The target is a DUF3052 domain-containing protein: MATGVGATTAGSSGTPLARKLGIQAGSTLWTLGAPEDYDDWLAPMPEGVTRVKQPSATVDVAHVFLVERQDLAHQLKALRGKLRDDAALWISWPKKASKVPTTITEDVIREECLPLGWVDVKVCAVSEVWSGLKLVVRKELRQGTGT

The starting binder is a nanobody, numbered sequentially along its chain: QVQLVESGGGLVQAGDSLRLSCAASGRTEDLFSMAWFRQAPGKEREFVAAISLYFGSTYYADSVRGRFTISKDNAKNTVNLRMNSLKSEDTAIYYCAAATKYYPGSRFPVENFDYWGQGTQVTVSS

Backbone model:
């Protein structure tokens, strides 16, 4: 039964990473700290995706690669003021098996993000080294005509 | 396109304090981090301290942690290194460096830095 469970995940490995991240045709994508192979992992890219160098209200999907808890905390706070309330923010950190040192875990991400109004909604393997956790702004905090 | 100018080096006695400054000019909006390195006679250039201009996070080599403080002066595009409790092994040429790309983690190899100052001598006598 080695990778038999991994065969289930391997069956899902046919889904392009861009789709798993929610990158659609016409999306504006911002990344910070993305490894050199990042674009290779995304291929094939949906048509019309725009890459920007700074976070802003134009961004649909943000993807930030982090290793240190202090940088995570800073970024989560800063992006609350820079991204639209309906943008997706992916946080990536090294998997334990990668042996890359990190002070970030999935629980650490929750501890830092929840008090700031983020909520985690989806997990994804980004590469052999990097895990990904999708954050969105909690519904009751979004700008709108509702409550 | 970025120039870095260090100042504040000099001769001091062990136990003294000294403040180094690094002024950045040019296209400084492209900078992500600034750092101090040092090179003692006969040794390789080694990391001392770094600050992320974007995050504000600070990092220190183990040999200086608790004694040195790196900080940013937002009004002047200047990064300072306050060095307390100086020791003879702190004697070196101190270099300011700047990087235009974010590299996740707490390692600061010299090849990650795109711009370098000419260095300022710090000499600590006993």
């Amino acid at each position: 039964m080695a990778t038999g469970v991994g065969a289930t995940t391997a069956g899902s490995s046919g889904t392009p990473l861009a789709r798993k991240l929610g990158i659609q045709a016409g999306s504006t994508l911002w990344t910070l700290g993305a490894p050199e192979d990042y674009d290779d992992w995304l291929a094939p890219m949906p048509e019309g995706v725009t890459r920007v160098k700074q976070p802003s209200a134009t961004v649909d999907v943000a993807h930030v690669f982090l290793v240190e808890r202090q940088d995570l905390a800073h970024q989560l706070k800063a992006l609350r003021g820079k991204l639209r309330d309906d943008a997706a923010l992916w946080i990536s950190w090294p998997k334990k098996a990668s042996k890359v040192p990190t002070t970030i875990t999935e629980d650490v991400i929750r501890e830092e993000c929840l008090p700031l109004g983020w909520v985690d909604v989806k997990v994804c393997a980004v590469s052999e080294v990097w895990s990904g956790l999708k954050l969105v702004v909690r519904k009751e905090l979004r700008q709108g005509t509702g409550t | 396109q970025v120039q870095l100018v260090e100042s504040g080096g000099g001769l001091v006695q062990a136990g003294d304090s000294l403040r180094l400054s690094c002024a950045a000019s040019g296209r400084t909006e492209d900078l992500f981090s600034m750092a101090w390195f040092r090179q003692a006679p006969g040794k390789e250039r080694e990391f001392v301290a770094a600050i992320s201009l974007y995050f504000g996070s600070t990092y220190y080599a183990d040999s200086v942690r608790g004694r040195f403080t790196i900080s940013k002066d937002n009004a002047k595009n200047t990064v300072n290194l306050r060095m307390n409790s100086l020791k003879s092994e702190d004697t070196a040429i101190y270099y300011c460096a700047a990087a235009t790309k974010y590299y996740p983690g707490s390692r600061f190899p010299v090849e990650n830095f795109d711009y370098w100052g000419q260095g300022t001598q710090v000499t600590v006598s006993s």

All structures and effects described here are computed predictions, and none has been confirmed by experiment.

## P104I and R107L

Replacing two residues in the binder's CDR3 loop, P104I and R107L, ranks lower than the starting design, which remains the parent. In the parent, P104 rests against target G33 and F65, while R107 has no stable partner. The variant cannot be placed reliably on the target, so its contacts offer no explanation.

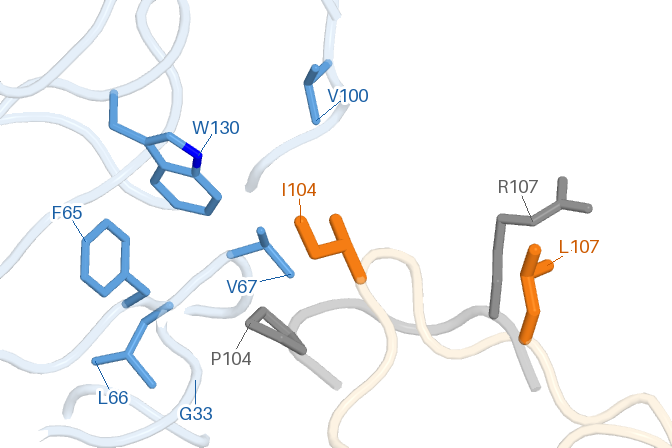
P104I and R107L with target G33, F65, L66 and V67, showing old side chains in gray, new ones in orange and target residues in blue. Each close-up shows one of several predicted models, with close polar atoms joined by dashes; some don't hold up in repeat predictions, and the text doesn't count them.

## Y54S, S57Q and P104F

The predicted effect of Y54S, S57Q and P104F is negative. In the parent's CDR2, Y54 hydrogen-bonds to target Q75, and S57 lies against target Q70 while bonding to D71. A shorter side chain at 54 and a longer one at 57 could disrupt these bonds, but the variant's binding mode is unresolved.

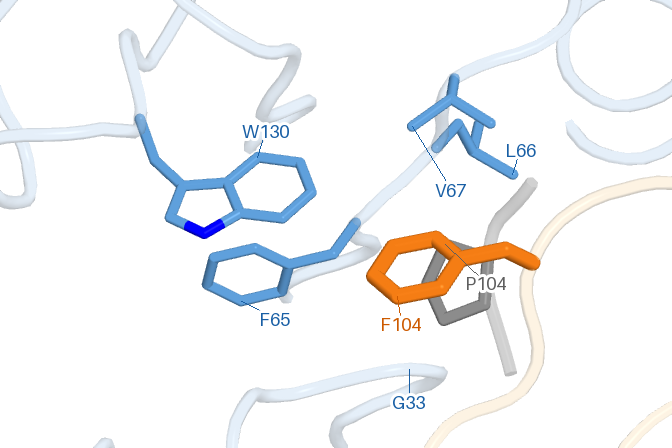
P104F beside target G33, F65, L66 and V67.

## F55Q and Y102V

Together, F55Q and Y102V are predicted to destabilize the complex. Binder F55 nestles among target L32, D71, H74 and Q75, and binder Y102 covers target L32, G33 and L66. No dependable arrangement emerges for the variant, although removing both rings plausibly sacrifices nonpolar packing around L32.

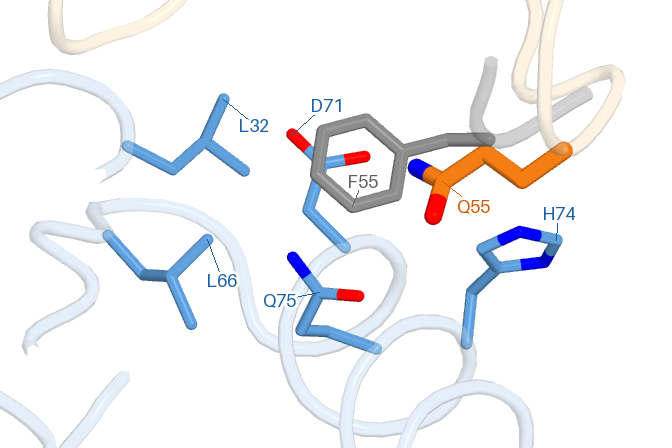
F55Q, overlaid on the parent's pose, with target L32, D71, H74 and Q75.

## G56T and P104S

The variant carrying G56T and P104S ranks lower. The parent's G56 only grazes target H74, while P104 meets target G33 and F65. Exchanging glycine and proline alters the backbone shapes open to each loop, which may matter here, but the new contacts are too uncertain to tell.

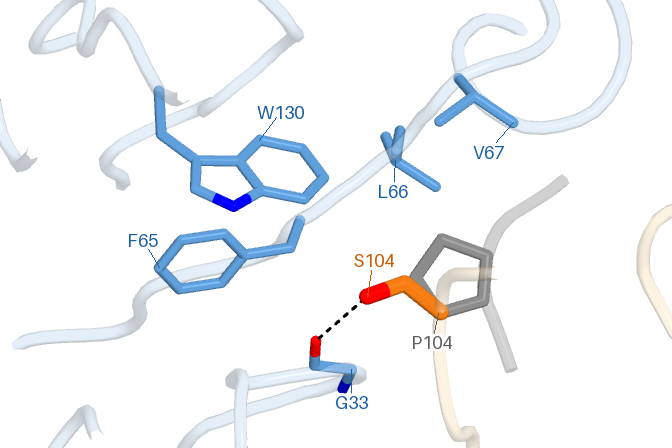
P104S near target G33, F65, L66 and V67.

## Y102H and G105N

Combining Y102H with G105N has a negative predicted effect. Histidine offers a smaller, more polar ring where tyrosine meets target L32, G33 and L66, and asparagine replaces a glycine that skims target V67 and E68. Without a trustworthy model of the variant, neither can be singled out.

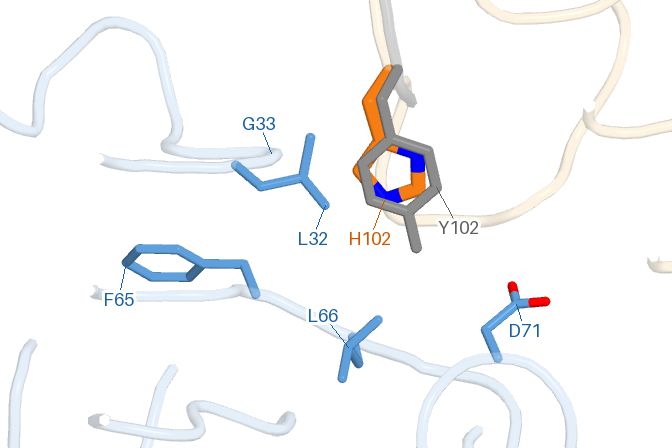
Y102H, overlaid on the parent's pose, with target L32, G33, L66 and D71.

## Y54S and F108Y

With Y54S and F108Y, the design ranks lower, so the starting sequence is still the parent. Binder F108 makes no lasting contact, whereas Y54 both touches and hydrogen-bonds to target Q75. Losing that tyrosine is the simpler explanation, though the variant's placement is uncertain and Y54S is not tested alone.

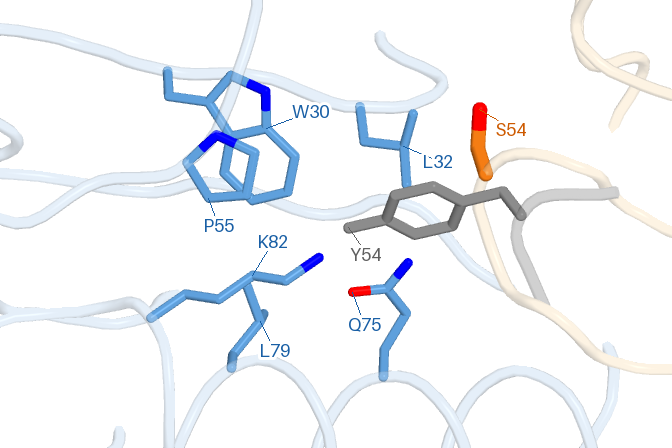
Y54S with target L32, Q75 and L79.

## F32I and P104Y

The pair F32I and P104Y is predicted to destabilize the complex. In the parent, F32 of CDR1 leans on the target's L32, and P104 on its G33 and F65. Isoleucine may fall short, or tyrosine may crowd the loop, but no reliable structure distinguishes these possibilities.

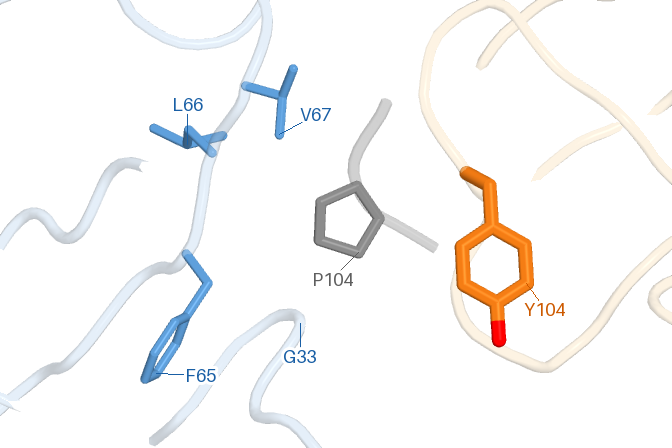
P104Y, overlaid on the parent's pose, beside target G33, F65, L66 and V67.

## G56D, G105V and R107L

The variant with G56D, G105V and R107L ranks higher and becomes the parent. Binder V105 forms a backbone hydrogen bond to target E68, which glycine only approached, and L107 reaches target T103, where arginine had no stable partner. D56 stays at the fringe of target H74.

The binder also shifts on the target. Its Y59 gains contact with target Q70, and its Y102 leaves target L32 and G33 to lie against V67 and hydrogen-bond to that residue's backbone. Valine may restrict CDR3 to a suitable shape, with leucine adding nonpolar contact, but the gain belongs to the replacements as a set.

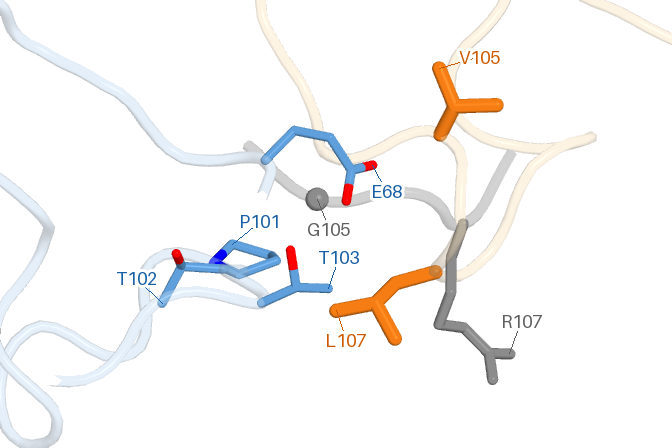
G105V and R107L with target E68, P101, T102 and T103, the old binder overlaid on the new pose.

## E29S, T58E and P104I

The predicted effect of E29S, T58E and P104I is strongly negative. In the new parent, E29 has no consistent partner, T58 brushes target Q70, and P104 now sits against target loop residues V67, P101 and T102. The variant has no well-defined placement, leaving the loss unexplained.

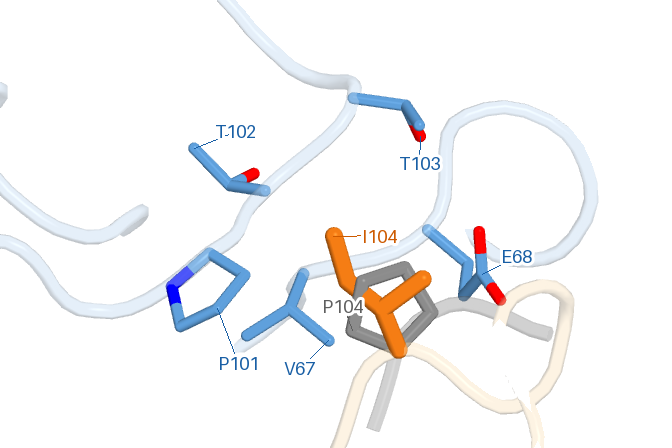
P104I with target V67, E68, P101, T102 and T103.

## T58E and P104I

T58E and P104I, without E29S, also rank far lower than the parent. The loss therefore does not require E29S. What becomes of the contacts with target Q70, V67, P101 and T102 is again unclear, and either replacement, or their combination, could be responsible.

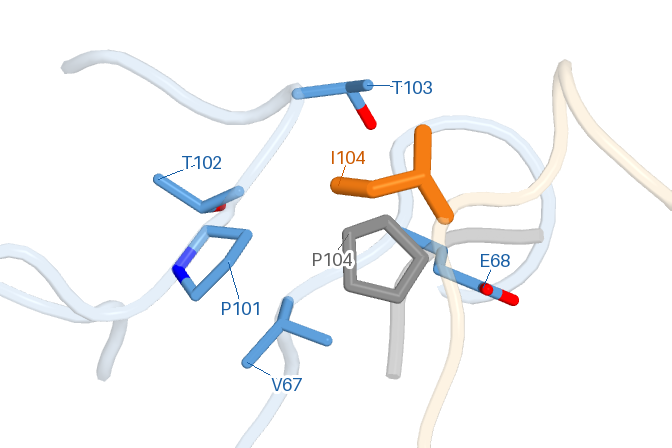
P104I beside target V67, E68 and P101 to T103.

## P104I and P109R

Paired with P109R, P104I is predicted to stabilize the complex, and both are carried forward. Binder I104 keeps proline's contacts with target V67, P101 and T102 and extends to E68 and T103, while R109 makes no persistent contact. Binder V105 also settles against E68, although S106 loses its hydrogen bonds to that residue and L107 leaves T103.

The larger, branched side chain plausibly fills the space between these target loops better. Since P104I also appears in lower-ranking variants, any benefit seems to depend on the surrounding sequence, and P109R may contribute indirectly.

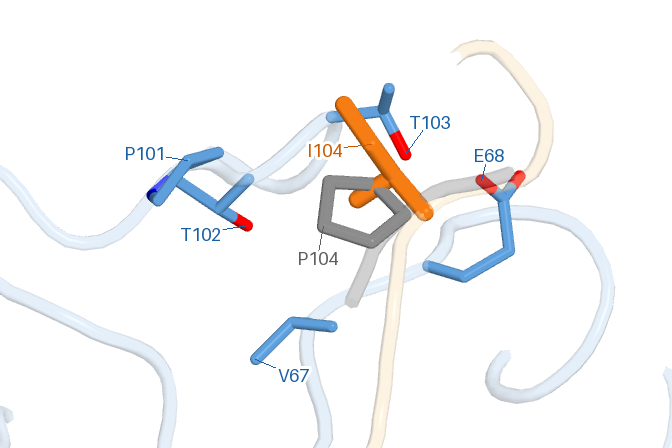
P104I among target V67, E68, P101, T102 and T103.

## S33T and T58E

Adding S33T and T58E gives a variant that ranks higher and becomes the parent. Binder residue 33 has no stable target contact in either form, and E58 keeps the backbone hydrogen bond to target Q70 that T58 makes by this stage. The contacts do not explain the gain. They accompany I104 here, so the earlier losses with T58E and P104I cannot reflect a universal incompatibility.

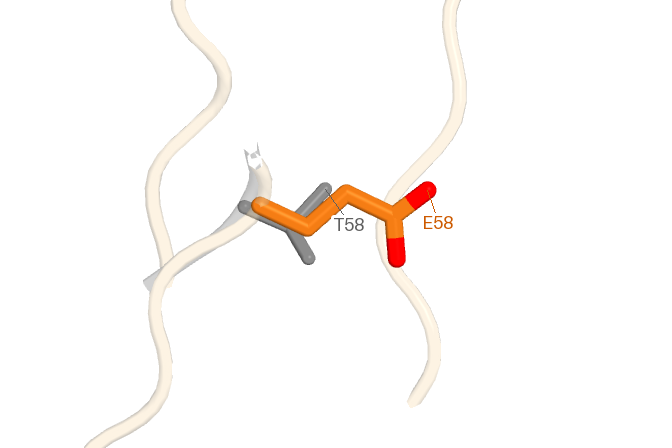
T58E, with no target residue near enough to be drawn.

## Y54M and I104N

Y54M and I104N are predicted to destabilize the complex markedly. The parent's Y54 now lies over target L32 and G33, and methionine retains only L32. Binder N104 hydrogen-bonds to target E68 and still touches P101, but gives up V67, T102 and T103. Elsewhere, binder F55 loses its backbone bond to target Q75 and Y102 its packing with E68, while S57 gains contact with Q70. The new polar bond apparently cannot offset these losses.

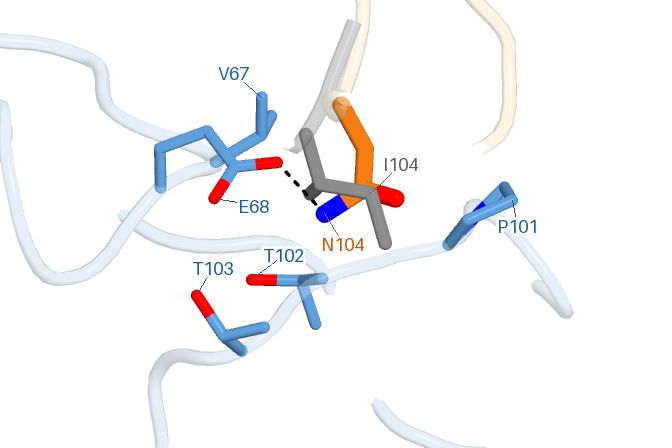
I104N with target V67, E68, P101, T102 and T103.

## Y54E and I104P

The variant with Y54E and I104P ranks far lower. Binder E54 stays against target L32 and hydrogen-bonds to the backbone of G33, but the restored proline keeps only P101 from the target patch that isoleucine covers. Reduced packing is a likely cost, and placing a charge beside a leucine may be another.

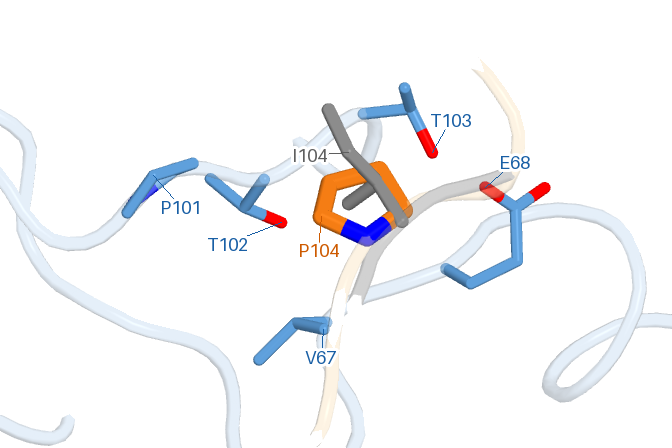
I104P beside target V67, E68, P101, T102 and T103.

## Y54F, I104M and V105A

Y54F, I104M and V105A together have a negative predicted effect, and the parent is retained. Binder F54 only skims target L32, G33 and Q75. M104 holds target E68, P101 and T102 but loses V67 and T103, and A105 keeps the backbone bond to E68 without valine's packing. All three new side chains are nonpolar, which suggests that shape matters beyond hydrophobicity.

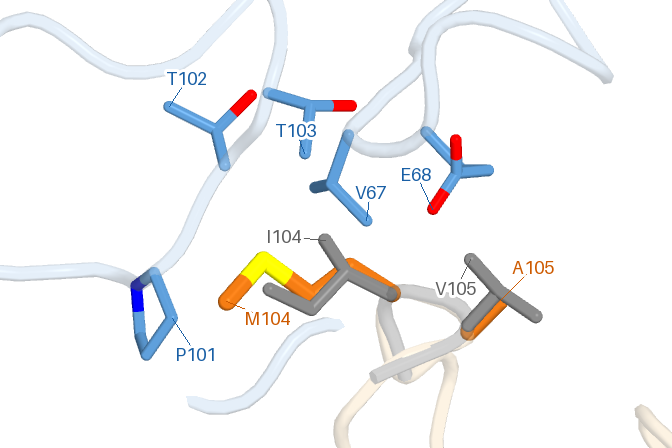
I104M and V105A with target V67, E68, P101, T102 and T103.

## What the predictions favor

The best design carries S33T, G56D, T58E, P104I, G105V, R107L and P109R, ranks far higher than the start, and has a confidently modelled interface: QVQLVESGGGLVQAGDSLRLSCAASGRTEDLFTMAWFRQAPGKEREFVAAISLYFDSEYYADSVRGRFTISKDNAKNTVNLRMNSLKSEDTAIYYCAAATKYYIVSLFRVENFDYWGQGTQVTVSS

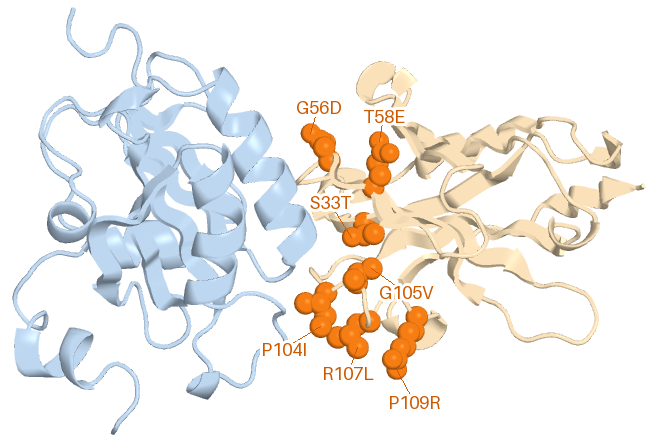
The final complex, with the target in pale blue, the binder in pale orange and side chains that differ from the start as orange spheres.

The predictions favor a binder that engages this target through CDR2 and CDR3, with aromatic residues at 54, 55, 59 and 102. Y54 covers target L32 and G33, and F55 lies between target strand residues L32 and L66 and helix residues D71 and Q75. Hydroxyl-bearing S57, Y59 and Y102 all hydrogen-bond to the target's acidic D71, and Y102 also bonds to the backbone of target V67 and E68. Binder residue 58 holds target Q70 through a backbone bond.

The target's loops appear best matched by branched nonpolar side chains: I104 across V67, E68 and P101 to T103, V105 against E68, and L107 against P101. The predictions disfavor variants that replace Y54, F55 or Y102, trim V105, or exchange an established I104 for asparagine, proline or methionine. Because every replacement arrives with others, these preferences hold for combinations, and the same side chain can fare differently in another parent.